Designing a nanobody against a SleB domain-containing cell wall hydrolase

Here is the target, a sequence from a cell wall hydrolase SleB domain-containing protein: MSFLVCWLALTLNIYTEAGGEGTKGMELIADTVVTRVHNKKYPNDICKVVLQPNQFNWTKRLKSKDFNGLLRYQEKVFAERKFGDKERHAYFQAAQIAYKVMKPGYTPKYRYIHFYSGSDKPYWAKGKRAYKYGNHYFLRE

And here is our starting binder, a nanobody: QLQLVESGGGLVQAGGSMRLSCAASRNIYLPYMGWHRQAPGKQRELVAKILSGSINYADSVKGRFTISRDNTKNTVYLQMNSLKVEDTAVYYCAARPLVMYDLYWGQGTQVTVSS

The two are predicted to dock like this:
């Protein structure tokens, strides 16, 4: 019950943030969530980290932040995105990665805590080192 | 692999009733279960679906058809009342597990409504 909610939420997060970035790009996003779960400044729950206000833009489109809201959002994503072979494969991979990182005892391979996309550096990233992968910039601090 | 098995189709006169059943072969969580139909020469269309606790019907069947499910058996039903000749089609069961895009389909069952 709690697991199913978190699995769906994390799958949607990985897919919407990095579905076009390949397996490593999606793993980087998933590991950022897990790294936050283990950090004292963040909730110690995957669902709460994913659904934190103003952290992931796609969550602003949820009509409710519960299981039914997430299910309805998944249906909207499927209907609006014209899922071809690449999108279906990426979504399947996102679900597998989400399941893997939710296993008890999982240790993140990548230990970044923040990321941004695009060319415009946010104010909180100015003067800090970033690891670029695909369209994302990852930060340890 | 998930298999869906429909039953209950056949021949019925207009104004009559028919009940379709569809059982999933595996006991996995299926937030989506539904019925689609395809008439000769037409594209497959949604008839009715259950997504978790939400039910939706095509406009053409509202008030005449009722979808229900037994979650303990992963079985979905379609009660079809006041049948019309235009309801004649192959009826397909559809289901989707959590966090998957692709629908799984049954083999279909013929429903023929004669005047």

We number each chain sequentially, without an antibody scheme. The site is mostly helical. Target Leu4, Trp7, Leu8 and Phe67 offer hydrophobic surface to the binder's CDR1 and CDR3 loops. CDR2 meets target Asn68, Leu71 and Glu75, while CDR3 also reaches target Phe78, Phe83 and Arg88. Every structure and outcome here is a prediction, with no measured affinity behind it.

1. We begin with Ser54Asp + Asn56Thr, which ranks better than the start. Neither CDR2 position had a steady contact before. Now Asp54 forms a salt bridge with target Arg72 while Thr56 stays unengaged, so the charge pair is the likelier cause. This becomes the parent sequence, the best design so far, on which we build.

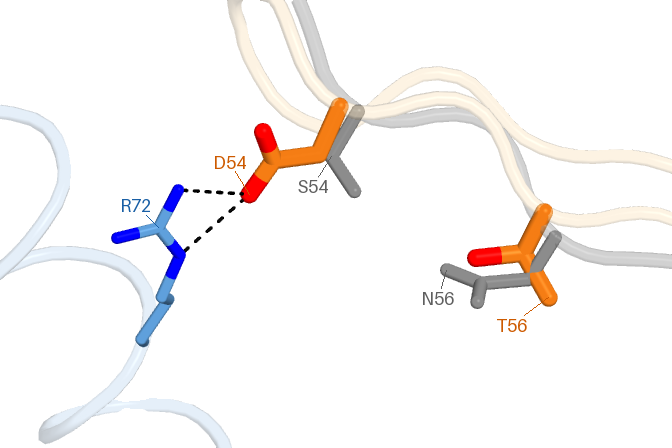
Ser54Asp + Asn56Thr beside target Arg72, with old side chains gray, new ones orange and target residues blue. The close-ups each come from a single predicted structure, whose polar contacts are dashed; the description keeps to bonds found in a majority of the models.

2. With Tyr101Met + Asp102Glu, the modelled interaction gets weaker. In CDR3, Met101 keeps the tyrosine's partners, target Phe78, Phe83 and Arg88, but Glu102 loses the salt bridge to that arginine. The longer acid may place its charge poorly. We keep neither mutation.

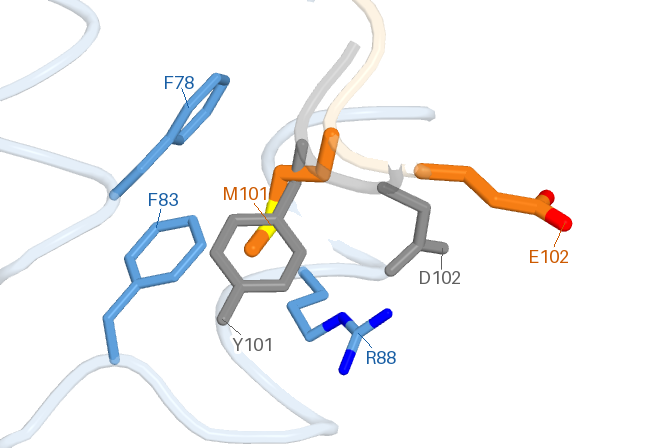
Tyr101Met + Asp102Glu with target Phe78, Phe83 and Arg88.

3. Gly53Asp + Tyr101Pro is predicted to strengthen binding. Asp53 hydrogen-bonds to target Asn68, where glycine had no lasting contact. Pro101 preserves the tyrosine's packing and adds a backbone hydrogen bond to target Arg88, while binder Met100 settles against target Phe92. Proline may help shape the loop, but we cannot separate the two mutations. Both carry forward.

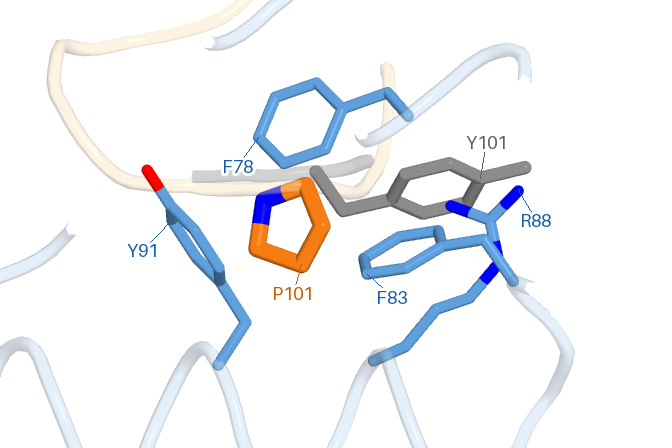
Tyr101Pro with target Phe78, Phe83, Arg88 and Tyr91.

4. Next, Tyr29Glu + Pro31Met ranks far worse. In the parent sequence, Tyr29 lies against target Leu4 and Phe67, and Pro31 against target Leu71. The variant cannot be placed reliably, so we have no new contacts to read. A charge facing hydrophobic surface is one plausible problem. We drop both.

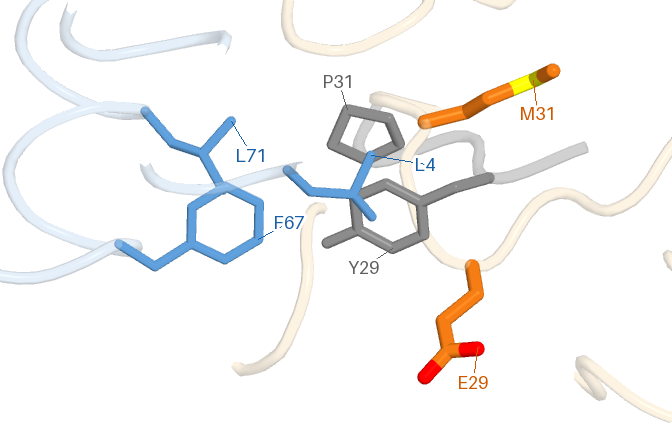
Tyr29Glu + Pro31Met, laid onto the earlier design's pose, with target Leu4, Phe67 and Leu71.

5. The Ser52Ala + Val99Thr variant is expected to be a weaker binder. Ala52 gives up serine's hydrogen bond to target Asn68. Thr99 still meets target Trp7, Leu8 and Ala95, but loses valine's contact with target Thr11 and its backbone hydrogen bond to target Gln74. A hydroxyl may suit this greasy patch poorly. The parent sequence stands.

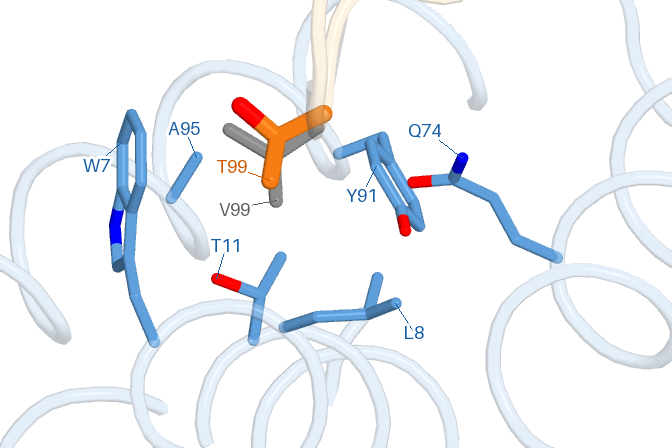
Val99Thr with target Trp7, Leu8, Thr11, Gln74, Tyr91 and Ala95.

6. With Tyr32Arg + Ser52Gly, the modelled interaction gets stronger. Arg32, like the tyrosine, only grazes target Glu75. Gly52 loses serine's hydrogen bond to target Asn68, and binder Asp53 now bonds to that asparagine through the backbone instead. Glycine may let CDR2 settle differently, though Arg32 could also contribute. Both join the parent sequence.

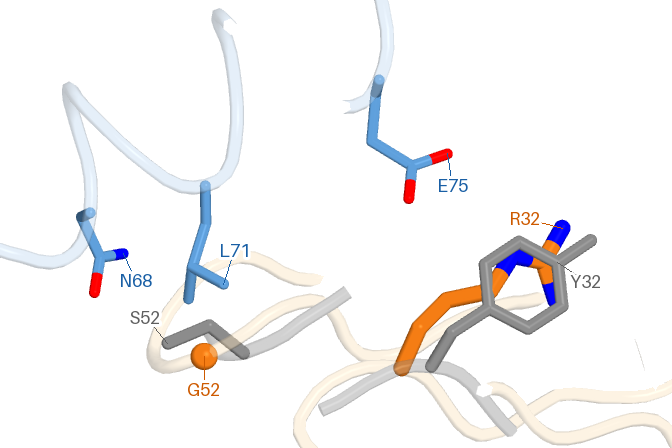
Tyr32Arg + Ser52Gly with target Asn68, Leu71 and Glu75.

7. Asp53Glu + Asp54Glu ranks about the same. Glu53 retains the backbone hydrogen bond to target Asn68. Glu54 trades aspartate's hydrogen bond to that residue for packing and keeps the salt bridge with target Arg72. Longer acids seem tolerated here, but we stay with the aspartates.

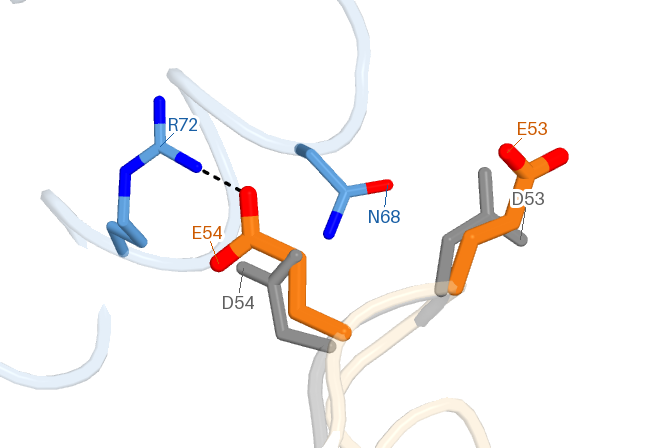
Asp53Glu + Asp54Glu with target Asn68 and Arg72.

8. Arg32Asn + Leu51Tyr is predicted to weaken binding greatly. Binder position 32 remains marginal to the interface. Leu51 rested against target Leu71, Arg72 and Glu75; tyrosine loses the arginine contact and hydrogen-bonds to the backbone of target Leu71. Binder Asp53 also gains a hydrogen bond to target Asn68. The added bonds apparently cannot replace leucine's fit, and we discard the pair.

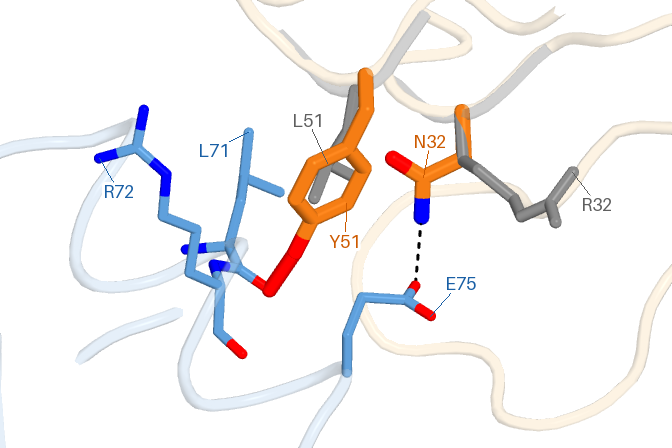
Arg32Asn + Leu51Tyr with target Leu71, Arg72 and Glu75.

9. Now Pro31Leu + Pro101Phe, which ranks far worse. Pro31 touched target Leu71, and Pro101 target Phe78, Phe83 and Arg88. No trustworthy pose emerges, so contacts cannot explain the result. Removing both prolines may loosen the loops, and we retain them.

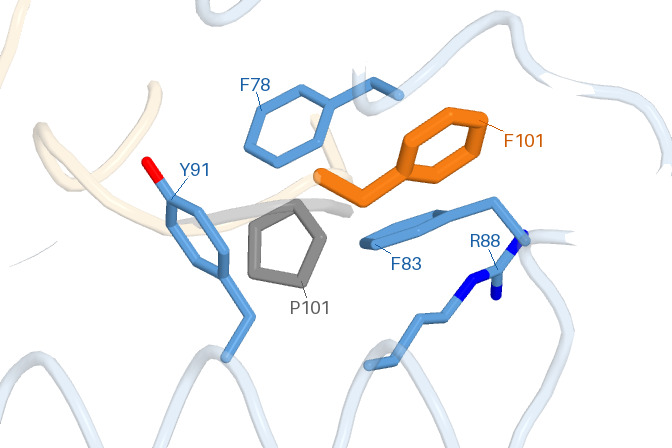
Pro101Phe with target Phe78, Phe83, Arg88 and Tyr91.

10. For Leu51Asp + Asp54Glu, the modelled interaction gets much weaker. Asp51 replaces leucine's packing with a negative charge close to target Glu75. Glu54 still pairs with target Arg72 and was tolerated in trial 7, so repulsion and lost packing at binder position 51 are the likely causes. Neither mutation is kept.

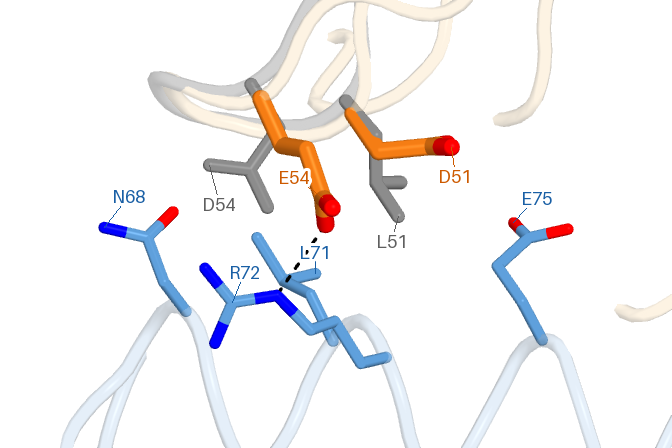
Leu51Asp + Asp54Glu with target Asn68, Leu71, Arg72 and Glu75.

11. The Gly52Leu + Asp54Gln variant is expected to be a much weaker binder. Leu52 presses against target Phe67, Asn68 and Leu71, where glycine made little contact. However, binder Asp53 loses its backbone hydrogen bond, and neutral Gln54 touches target Arg72 without a salt bridge. Extra packing seems not to repay those polar losses. The parent sequence is unchanged.

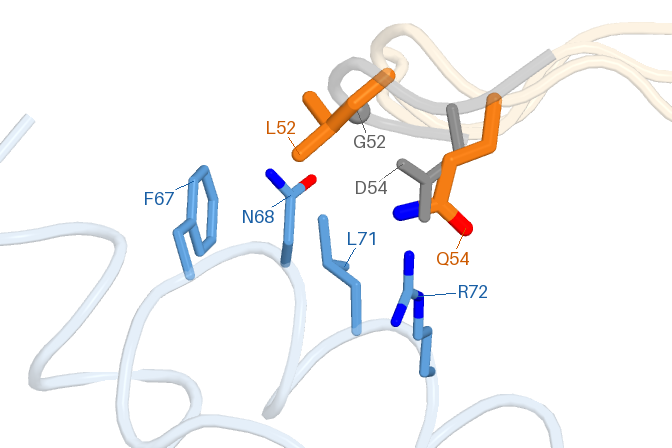
Gly52Leu + Asp54Gln with target Phe67, Asn68, Leu71 and Arg72.

12. Arg32Pro + Asp53Ser ranks far worse. Ser53 keeps the backbone hydrogen bond to target Asn68 and adds another, while Pro32 hardly reaches the target. The losses lie elsewhere: binder Tyr29, Pro31 and Leu98 part from target Phe67, Leu71 and Trp7, respectively. Proline may distort CDR1 and its surroundings. We set both aside.

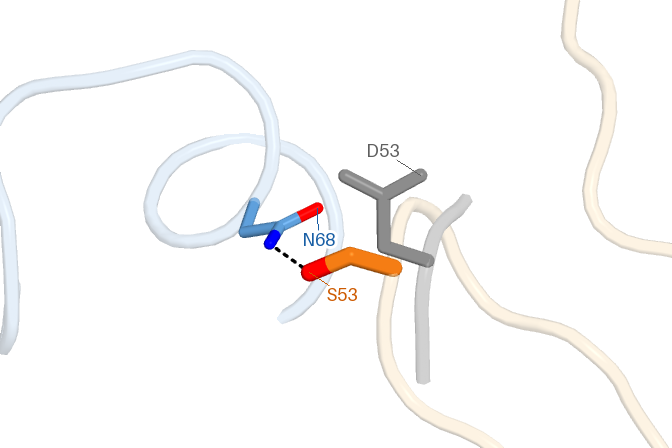
Asp53Ser with target Asn68.

13. Leu51Pro + Gly52Ser is predicted to weaken binding sharply. Pro51 holds none of leucine's contacts. Ser52 regains its hydrogen bond to target Asn68, but binder Asp53 loses its backbone bond there. Since earlier parent sequences carried Ser52, proline is the likelier source of so large a drop. Neither carries forward.

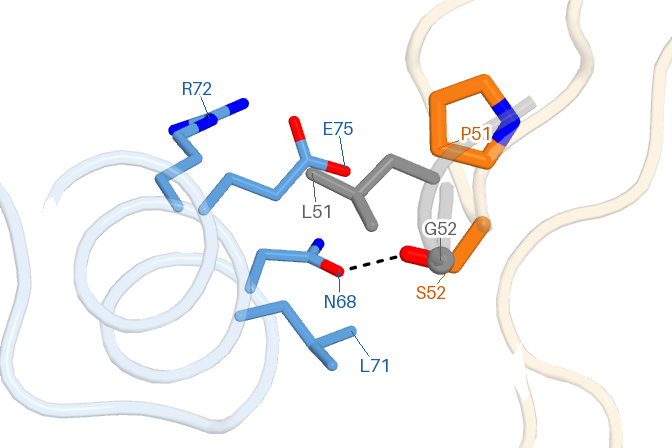
Leu51Pro + Gly52Ser with target Asn68, Leu71, Arg72 and Glu75.

14. With Pro31Trp + Arg32Tyr, the design ranks far worse. Pro31 sat against target Leu71 and Arg32 skimmed target Glu75, but the variant has no dependable placement. The starting design accommodated Tyr32, so suspicion falls on replacing compact proline with bulky tryptophan. We keep the parent sequence.

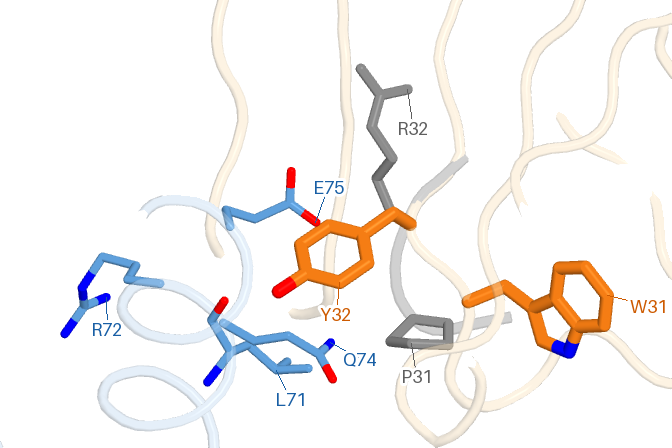
Pro31Trp + Arg32Tyr, laid onto the earlier design's pose, with target Leu71, Arg72, Gln74 and Glu75.

15. The Leu51Met + Asp54Ser variant is expected to be a weaker binder. Met51 reaches target Leu71 and Glu75 but no longer Arg72. Ser54 only brushes that arginine, losing both the salt bridge and the hydrogen bond to target Asn68. Either mutation could account for the decline, and we adopt neither.

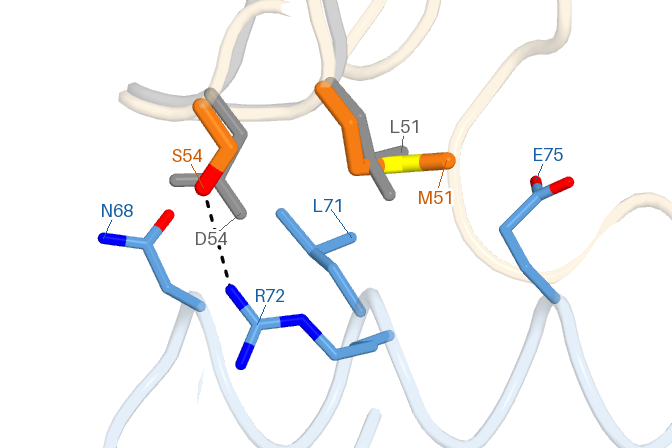
Leu51Met + Asp54Ser with target Asn68, Leu71, Arg72 and Glu75.

The best design overall comes from trial 6 and carries Tyr32Arg + Ser52Gly + Gly53Asp + Ser54Asp + Asn56Thr + Tyr101Pro. It ranks far better than the start, and its interface is predicted with moderate confidence.

Here is its sequence: QLQLVESGGGLVQAGGSMRLSCAASRNIYLPRMGWHRQAPGKQRELVAKILGDDITYADSVKGRFTISRDNTKNTVYLQMNSLKVEDTAVYYCAARPLVMPDLYWGQGTQVTVSS

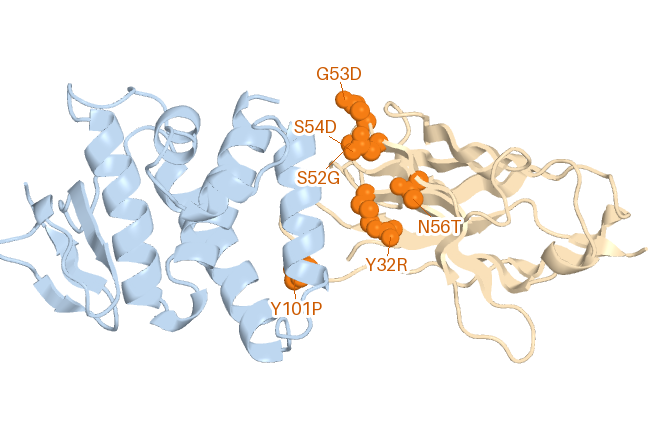
The final complex, with the target pale blue, the binder pale orange and side chains that differ from the start as orange spheres.

So what does this target want? Mutations came in pairs, so individual preferences are inferences. The predictions favor hydrophobic packing from binder Tyr29, Pro31, Leu98 and Val99 around target Leu4, Trp7, Leu8, Phe67 and Leu71, with binder Met100 and Pro101 against the target's other exposed phenylalanines. In CDR2 they favor leucine at 51, glycine at 52 and a backbone hydrogen bond from 53 to target Asn68. They also favor complementary charges: an acid at binder position 54 for target Arg72, and binder Asp102 for target Arg88. Binder Arg96, never varied, pairs with target Glu75.

The predictions argue against acids at binder positions 29 and 51, a polar group at 99, bulk at 31 or 52, proline at 32 or 51, and a neutral residue at 54.